Q: What are the two sequences?

A: The target is the ribonuclease VapC from Pseudomonadota: MIVDTSIIVALAAREASCVWIHRAFEAHPHERLRMSWVNIAEAGMVLERATGGASVELEGALRALGVEALEVDFQILGAAIGARSRFPLNFGDCFAYAHASLRREPLMTLDEDFLSSDLQTVVHPKRWPVAERVSARKPARRKLPR

The starting design is a 74-residue minibinder: SDLEKLEKIMKKAEKAKEKAGKNIALVNLAKFILIGAVRIASMDPEDRKEAVKKLAELLKELEELVEKARKAAQ

Folding the sequences together gives this model.
Amino acid sequence: MIVDTSIIVALAAREASCVWIHRAFEAHPHERLRMSWVNIAEAGMVLERATGGASVELEGALRALGVEALEVDFQILGAAIGARSRFPLNFGDCFAYAHASLRREPLMTLDEDFLSSDLQTVVHPKRWPVAERVSARKPARRKLPR
Amino acid sequence: SDLEKLEKIMKKAEKAKEKAGKNIALVNLAKFILIGAVRIASMDPEDRKEAVKKLAELLKELEELVEKARKAAQ
């Protein structure tokens, strides 16, 4: 699952949207969280302005949540450039779109602008509960006896 | 068990959050550890062990940062 800047910033800022984010995490307990380095940088800039301690706070957030940082290559760059002309997405949103589109992964976001995109699955408060809970999870929850 | 380790991590993270006081970055780091513990508790047991170890390492780093911040304020 791709997360964008809005998710990390909301959790740090104790915004009212944190309740929805916690519920979304509970609905997707086994989804690997992934985030573009572009959106990580944006989150860091926002947190630096808000707290002055962005480096420890951001690194700690990524580590605690198990967020995998996603690299930007020319395929991602091309998709992000194309997204800018096709959809009402700002600079950072174009990279979150590009990763979600090319990887065919759900995008979790608080940003409504993604709802006007062609992304297959957007996990957003206005589309709750349209997101798949466990697309990669085993169907049975049984454990081998030990 | 892993769940018992997570409970201990959560108790220590709450204590570290209190000790962080008005250091917002360290308070937020403690909150992220608490959120991470809840997520890990929801994972299948075979996936928890490595995640619990990583969260415990991050908690130790938070505790050290909080102690440094308290000493610097004395």

Q: Where do they meet?

A: The binder's second helix lies across a largely hydrophobic patch that includes target L11, A12, F25, A61 and L65, with target R14 and E57 alongside. Its third helix meets target G60, R63 and A64. All structures and binding effects here come from evaluating computer models, and none is measured. Each candidate is compared with the template, the best design so far.

Q: What comes of G36K+E61S? Binder G36 grazes target A64 and L65, and binder E61 forms a salt bridge with target R63.

A: The modelled interaction gets much weaker, and no reliable pose emerges. Lysine may not fit where glycine sat, and serine cannot form the salt bridge. The template stays.

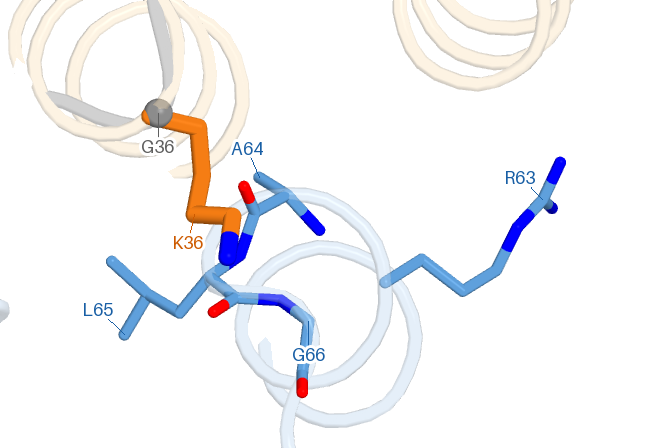
G36K near target A64 and L65, with the old side chain gray, the new one orange and target residues blue. Dashes in these pictures mark polar contacts in a single prediction; the discussion ignores those that don't recur across predictions.

Q: And I35F+R39Y? Binder I35 rests against target L11, H22, F25 and L65. Binder R39 lies along target F25 and L33 and hydrogen-bonds to the backbone of target E31.

A: This is expected to reduce affinity greatly. The model finds no convincing placement, perhaps because rigid rings fit poorly in place of a branched side chain and a long, flexible one.

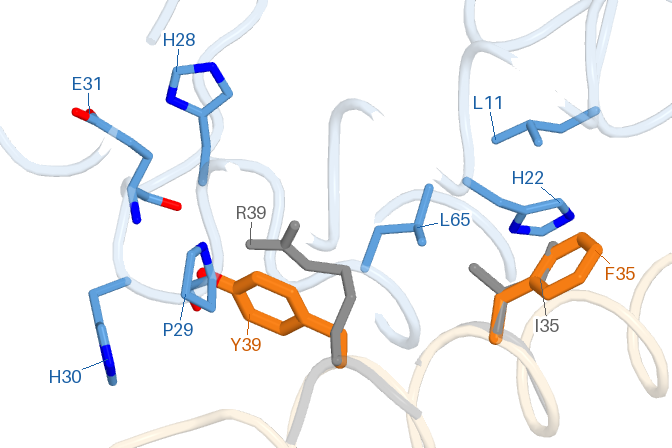
I35F+R39Y with target L11, H22, E31 and L65.

Q: What about F32M+E61Q? Binder F32 covers target L11, A12 and A61, and binder E61 pairs with target R63.

A: The pair is expected to hurt badly, leaving the pose uncertain. Methionine lacks the ring's broad face and glutamine lacks the charge, so either could be responsible.

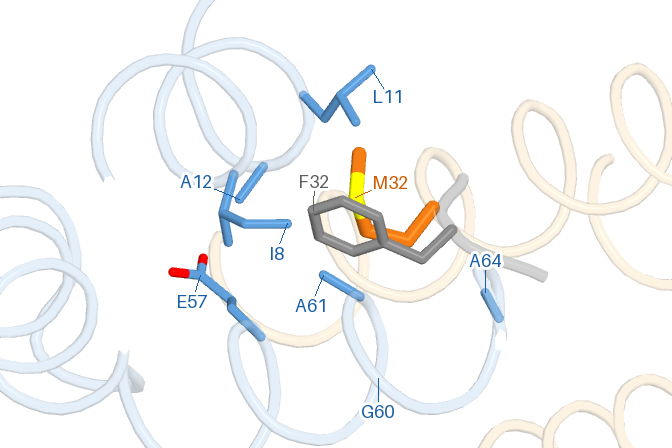
F32M with target L11, A12 and A61.

Q: F32S+D44E changes that same ring, plus a binder loop residue that brushes target H30. What happens?

A: Predicted affinity falls sharply, with no dependable pose. Small, polar serine would probably leave the hydrophobic patch uncovered, though the loop swap may contribute.

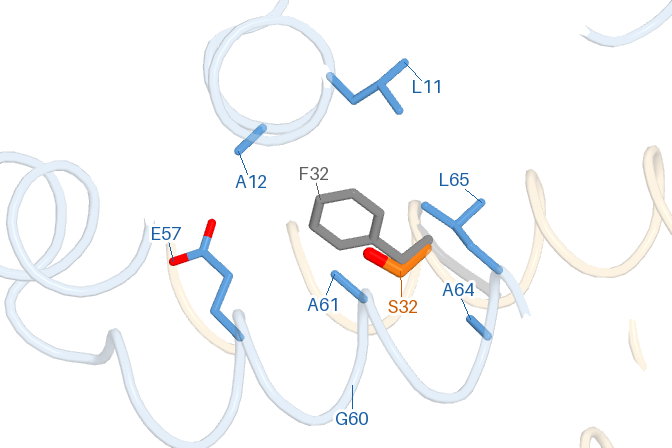
F32S with target L11, A12 and A61.

Q: How does S42G+L58D fare? Binder S42 skims target P29 and H30, while binder L58 sits against target G60, R63 and A64.

A: The modelled interaction is far weaker and has no settled arrangement. Aspartate puts a charge on a mostly nonpolar contact, and glycine may loosen the second helix.

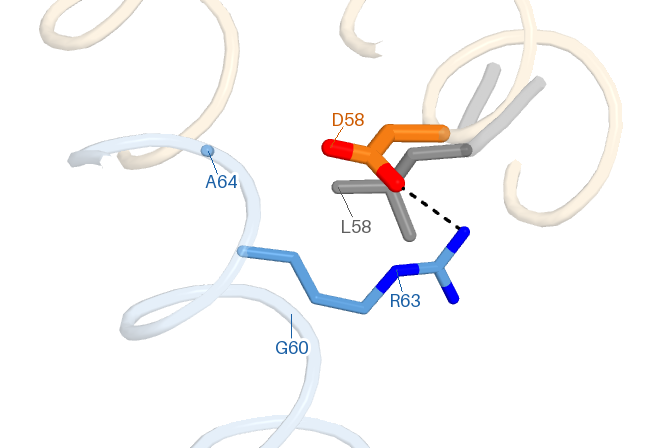
L58D with target G60, R63 and A64.

Q: In V27S+L34Q, neither original binder residue touches the target consistently. What is the result?

A: The modelled interaction gets stronger, and this becomes the template. Binder S27 hydrogen-bonds to target R14, while binder Q34 makes no lasting contact. A small hydroxyl plausibly suits the site's charged edge, but neither swap is tested alone.

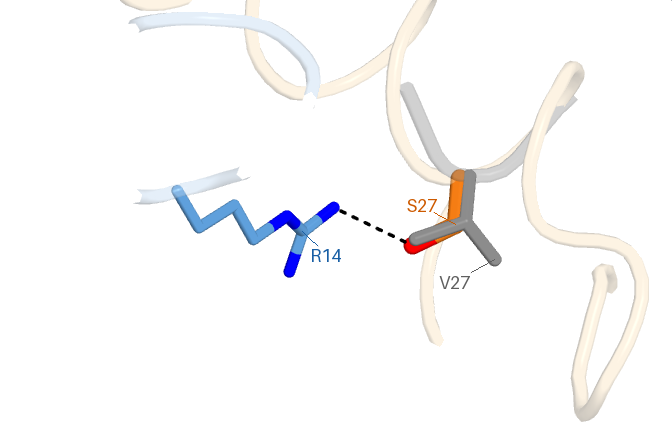
V27S with target R14.

Q: What does I24T+A25K do? Binder I24 leans on target T51, and binder A25 on target G53.

A: It is expected to hurt. Binder K25 still meets target G53, but binder T24 hardly reaches target T51. Binder D44 gains a hydrogen bond to target H30, while binder N28 loses its packing and backbone hydrogen bond with target A12, suggesting a shifted helix.

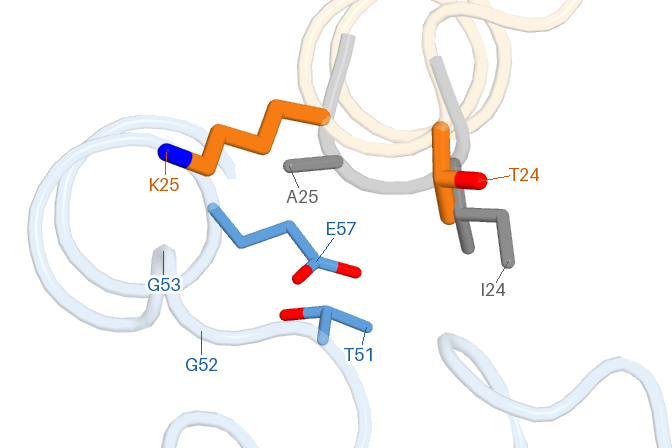
I24T+A25K with target T51, G53 and E57.

Q: And R39M+E57K? Binder R39 contacts target F25, L33 and the E31 backbone, while the binder's own E57 has no regular partner on the target.

A: A large loss of affinity is expected, and the placement is unreliable. Methionine keeps a long nonpolar chain but cannot donate arginine's hydrogen bond. The charge reversal could also matter.

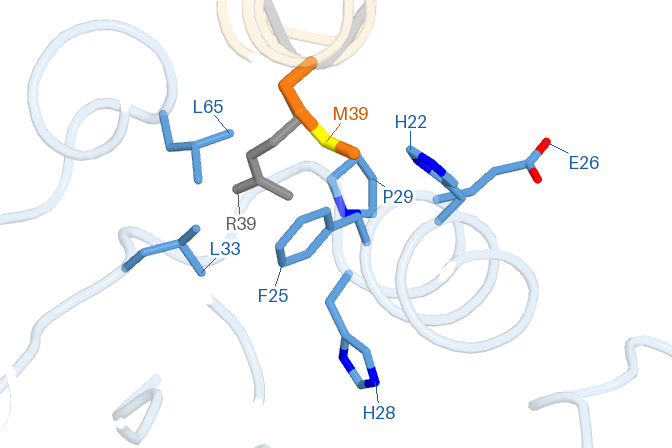
R39M with target F25, L33 and L65.

Q: S27F+E61K replaces the binder residues that bond to target R14 and R63, respectively. How does it do?

A: The modelled interaction weakens greatly, and the binder adopts a different pose. Binder F27 has no stable contact, and binder K61 pairs with target E57 near the like-charged target R14. Losing both original polar links may favor the move.

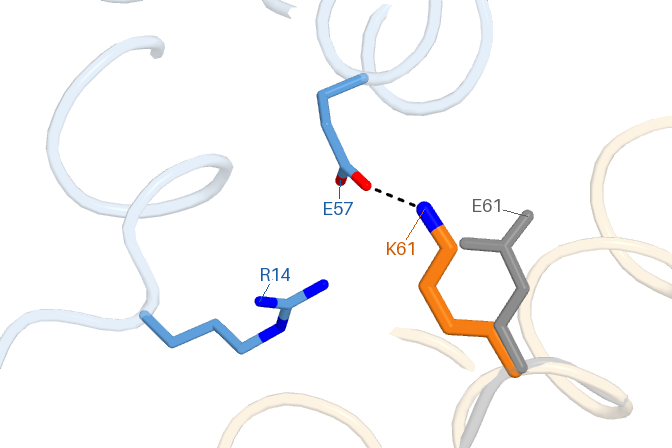
E61K with target R14 and E57.

Q: What about S27D+I35N? Binder S27 bonds to target R14, and binder I35 now nestles against target H22, F25 and L65.

A: These swaps are expected to hurt severely, and no trustworthy pose appears. Aspartate could in principle pair with arginine, so polar asparagine on a hydrophobic surface is the likelier cause.

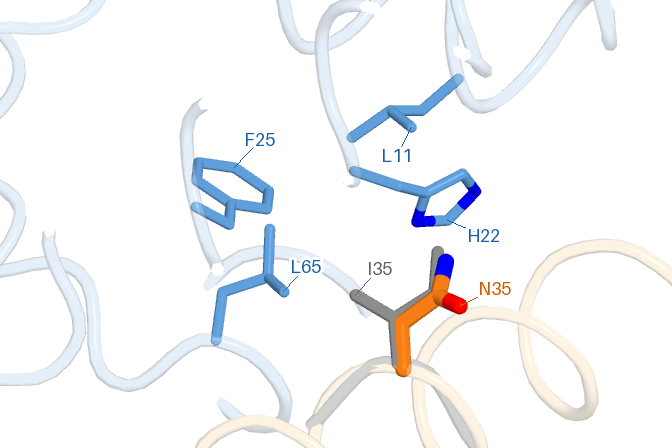
I35N with target H22, F25 and L65.

Q: How about F32L+R39Y, at the binder's contacts with target L11, A12 and A61 and with target F25, L33 and E31?

A: Predicted affinity drops steeply, and the model cannot place the binder with confidence. Leucine may cover too little surface, but R39Y also appears in an earlier large loss, so the blame is unclear.

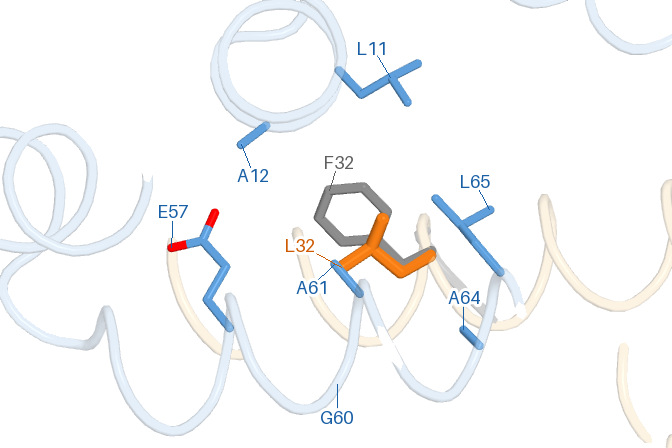
F32L with target L11, A12 and A61.

Q: What happens with I24V+I35Y? The first binder isoleucine touches target T51, and the second touches target H22, F25 and L65.

A: The modelled interaction gets much weaker. Binder V24 keeps its contact. Binder Y35 meets target L11 and H22 and hydrogen-bonds to the target L11 backbone, but leaves target F25 and L65. The new bond may be a poor trade for that packing.

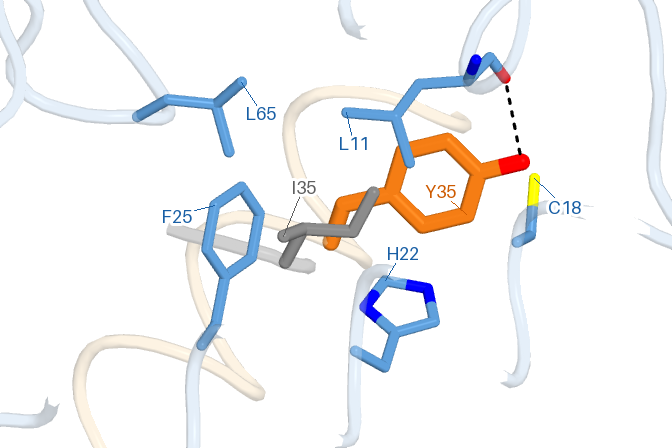
I35Y with target L11, H22, F25 and L65.

Q: A25G+I35V shortens the binder's side chains at target G53 and at target H22, F25 and L65. What follows?

A: It is expected to reduce affinity substantially. Binder V35 keeps those partners and adds target L11, but binder G25 only grazes target E57. Binder N28 loses target A12, and binder K17 nears the like-charged target R14. Glycine may destabilize the helix, or valine may fill its space less well.

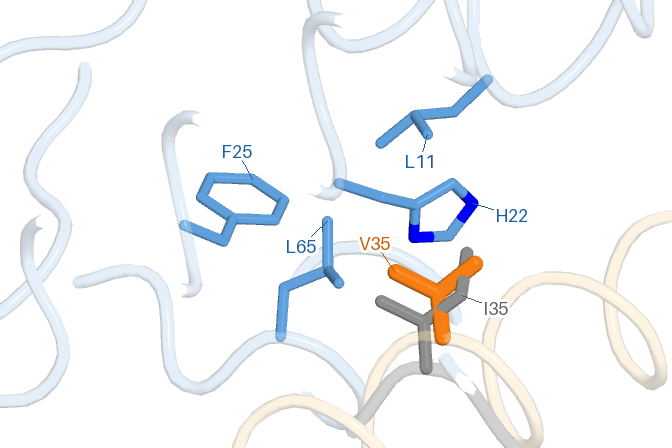
I35V with target L11, H22, F25 and L65.

Q: And F32D+I35H, where the binder covers target L11, A12 and A61 and target H22, F25 and L65?

A: The modelled interaction is far weaker. Binder D32 forms a salt bridge with target R14 but sits near the negative target E57. Binder H35 hydrogen-bonds to target H22 and the target L11 backbone, leaving target F25 and L65. Other contacts rearrange, with binder N28 losing target A12. The polar bonds apparently cannot replace the hydrophobic fit.

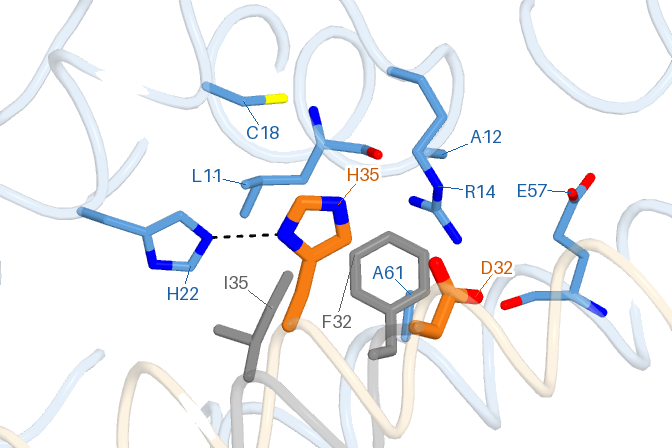
F32D+I35H with target L11, R14, H22 and E57.

Q: What does L26F+I35F give? Binder L26 brushes target V56, and binder I35 sits against target H22, F25 and L65.

A: The pair is expected to hurt. Binder F26 settles against target V56, and binder A25 gains target E57. Binder F35 touches target L11, H22 and L65 but loses target F25, so the ring may be the wrong shape. A pose survives, hinting that R39Y contributed to the larger loss with I35F+R39Y.

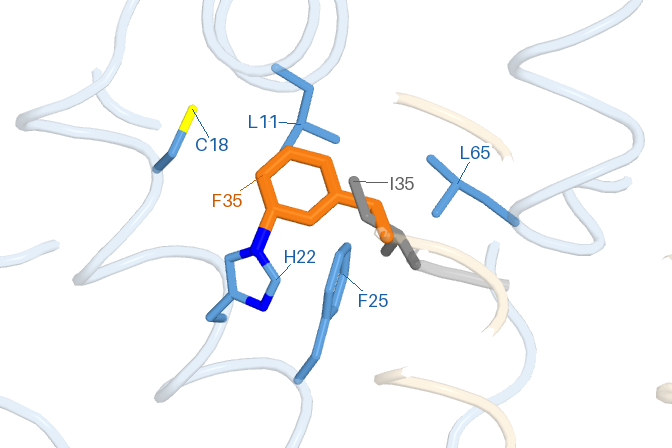
I35F with target L11, H22, F25 and L65.

Q: How does A25Y+R39A fare? Binder A25 faces target G53, and binder R39 reaches target F25, L33 and E31.

A: Expected affinity is greatly reduced, with no credible pose. Tyrosine may crowd a close approach between the chains, while alanine cannot span the distance arginine does.

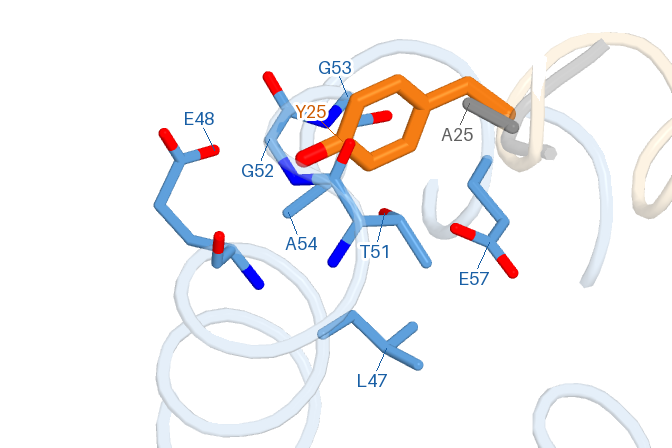
A25Y with target T51, G53 and E57.

Q: What about D44P+L62A? Binder D44 lightly touches target H30, and binder L62 has no consistent target contact.

A: This is expected to enhance affinity, and both swaps join the template. Binder P44 rests against target H30, while binder A62 stays off the interface. Binder A25, L29 and S42 gain contacts with target E57, V56 and P29, respectively. Proline may stiffen the loop, or alanine may let the helices settle differently.

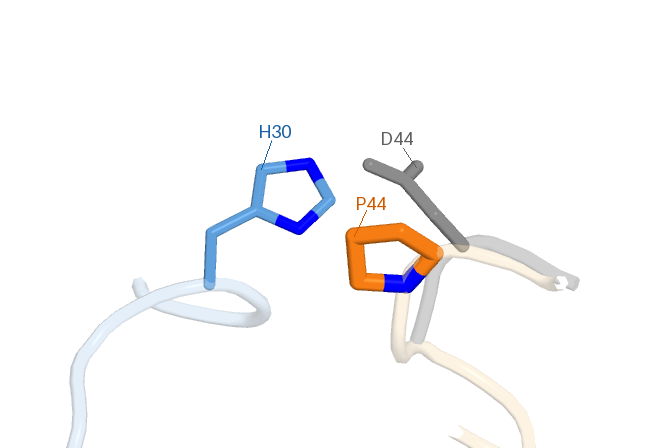
D44P with target H30.

Q: And I24K+K31F? Binder I24 contacts target T51, and binder K31 lies against target R14, positive beside positive.

A: The modelled interaction strengthens, making this the template. Binder K24 keeps the target T51 contact. Binder F31 lies against target R14, P145 and R146, and binder Q34 now meets target P145. The ring probably helps by removing repulsion and engaging the target's C-terminal tail, though its effect is not isolated.

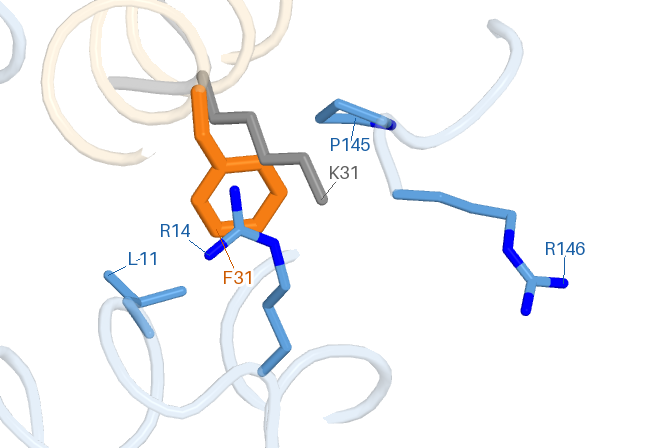
K31F with target R14, P145 and R146.

Q: What comes of I35M+R39M? Binder I35 now touches target L11 and H22. Binder R39 lies along target F25 and L33 and bonds to the backbones of target E31 and L65.

A: These are expected to hurt heavily, and the pose becomes uncertain. Methionines keep the hydrophobic character but lack isoleucine's branching and arginine's hydrogen bonds, either of which may matter. The template stays.

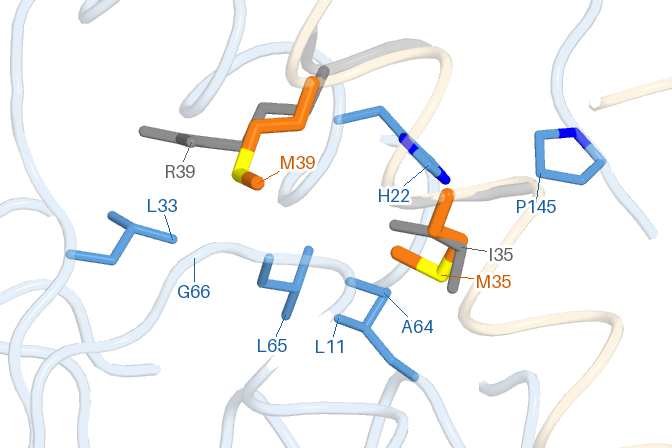
I35M+R39M with target L11, H22, L33 and L65.

Q: Which design is best overall?

A: The one carrying I24K+V27S+K31F+L34Q+D44P+L62A: SDLEKLEKIMKKAEKAKEKAGKNKALSNLAFFIQIGAVRIASMPPEDRKEAVKKLAELLKEAEELVEKARKAAQ

Its modelled interaction is much stronger than the starting design's, and the interface is confidently predicted. Binder E7 forms a salt bridge with target R142, and binder K17 bonds to the target R146 backbone. Target R14 now hydrogen-bonds to binder N28, and the bond from binder S27 is no longer evident.

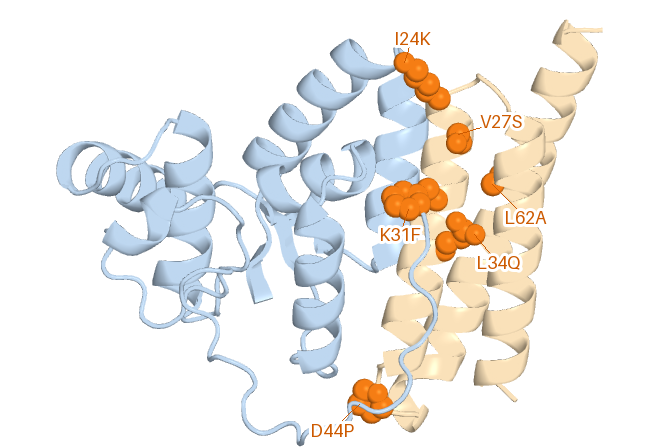
The final complex, with the target pale blue, the binder pale orange and side chains that differ from the start as orange spheres.

Q: What does this target want from a binder?

A: The predictions favor keeping binder F32 as a broad ring over target L11, A12 and A61, and binder I35 as a branched hydrophobe by target L11 and H22. Binder R39 supplies both long-chain packing and backbone hydrogen bonds. They also favor small A25 by target G53, nonpolar L58 by target A64 and acidic E61 opposite target R63. Every candidate that changes one of these is predicted to bind more weakly, although swaps always come in pairs, so individual roles remain inferences.

The predicted gains come around that core, in designs with an aromatic at binder position 31 by target R14 and the tail, proline at binder position 44 by target H30, and polar residues at binder positions 27 and 34. The models argue against polar groups on the hydrophobic patch, positive charge beside target R14, and even conservative replacements within the core.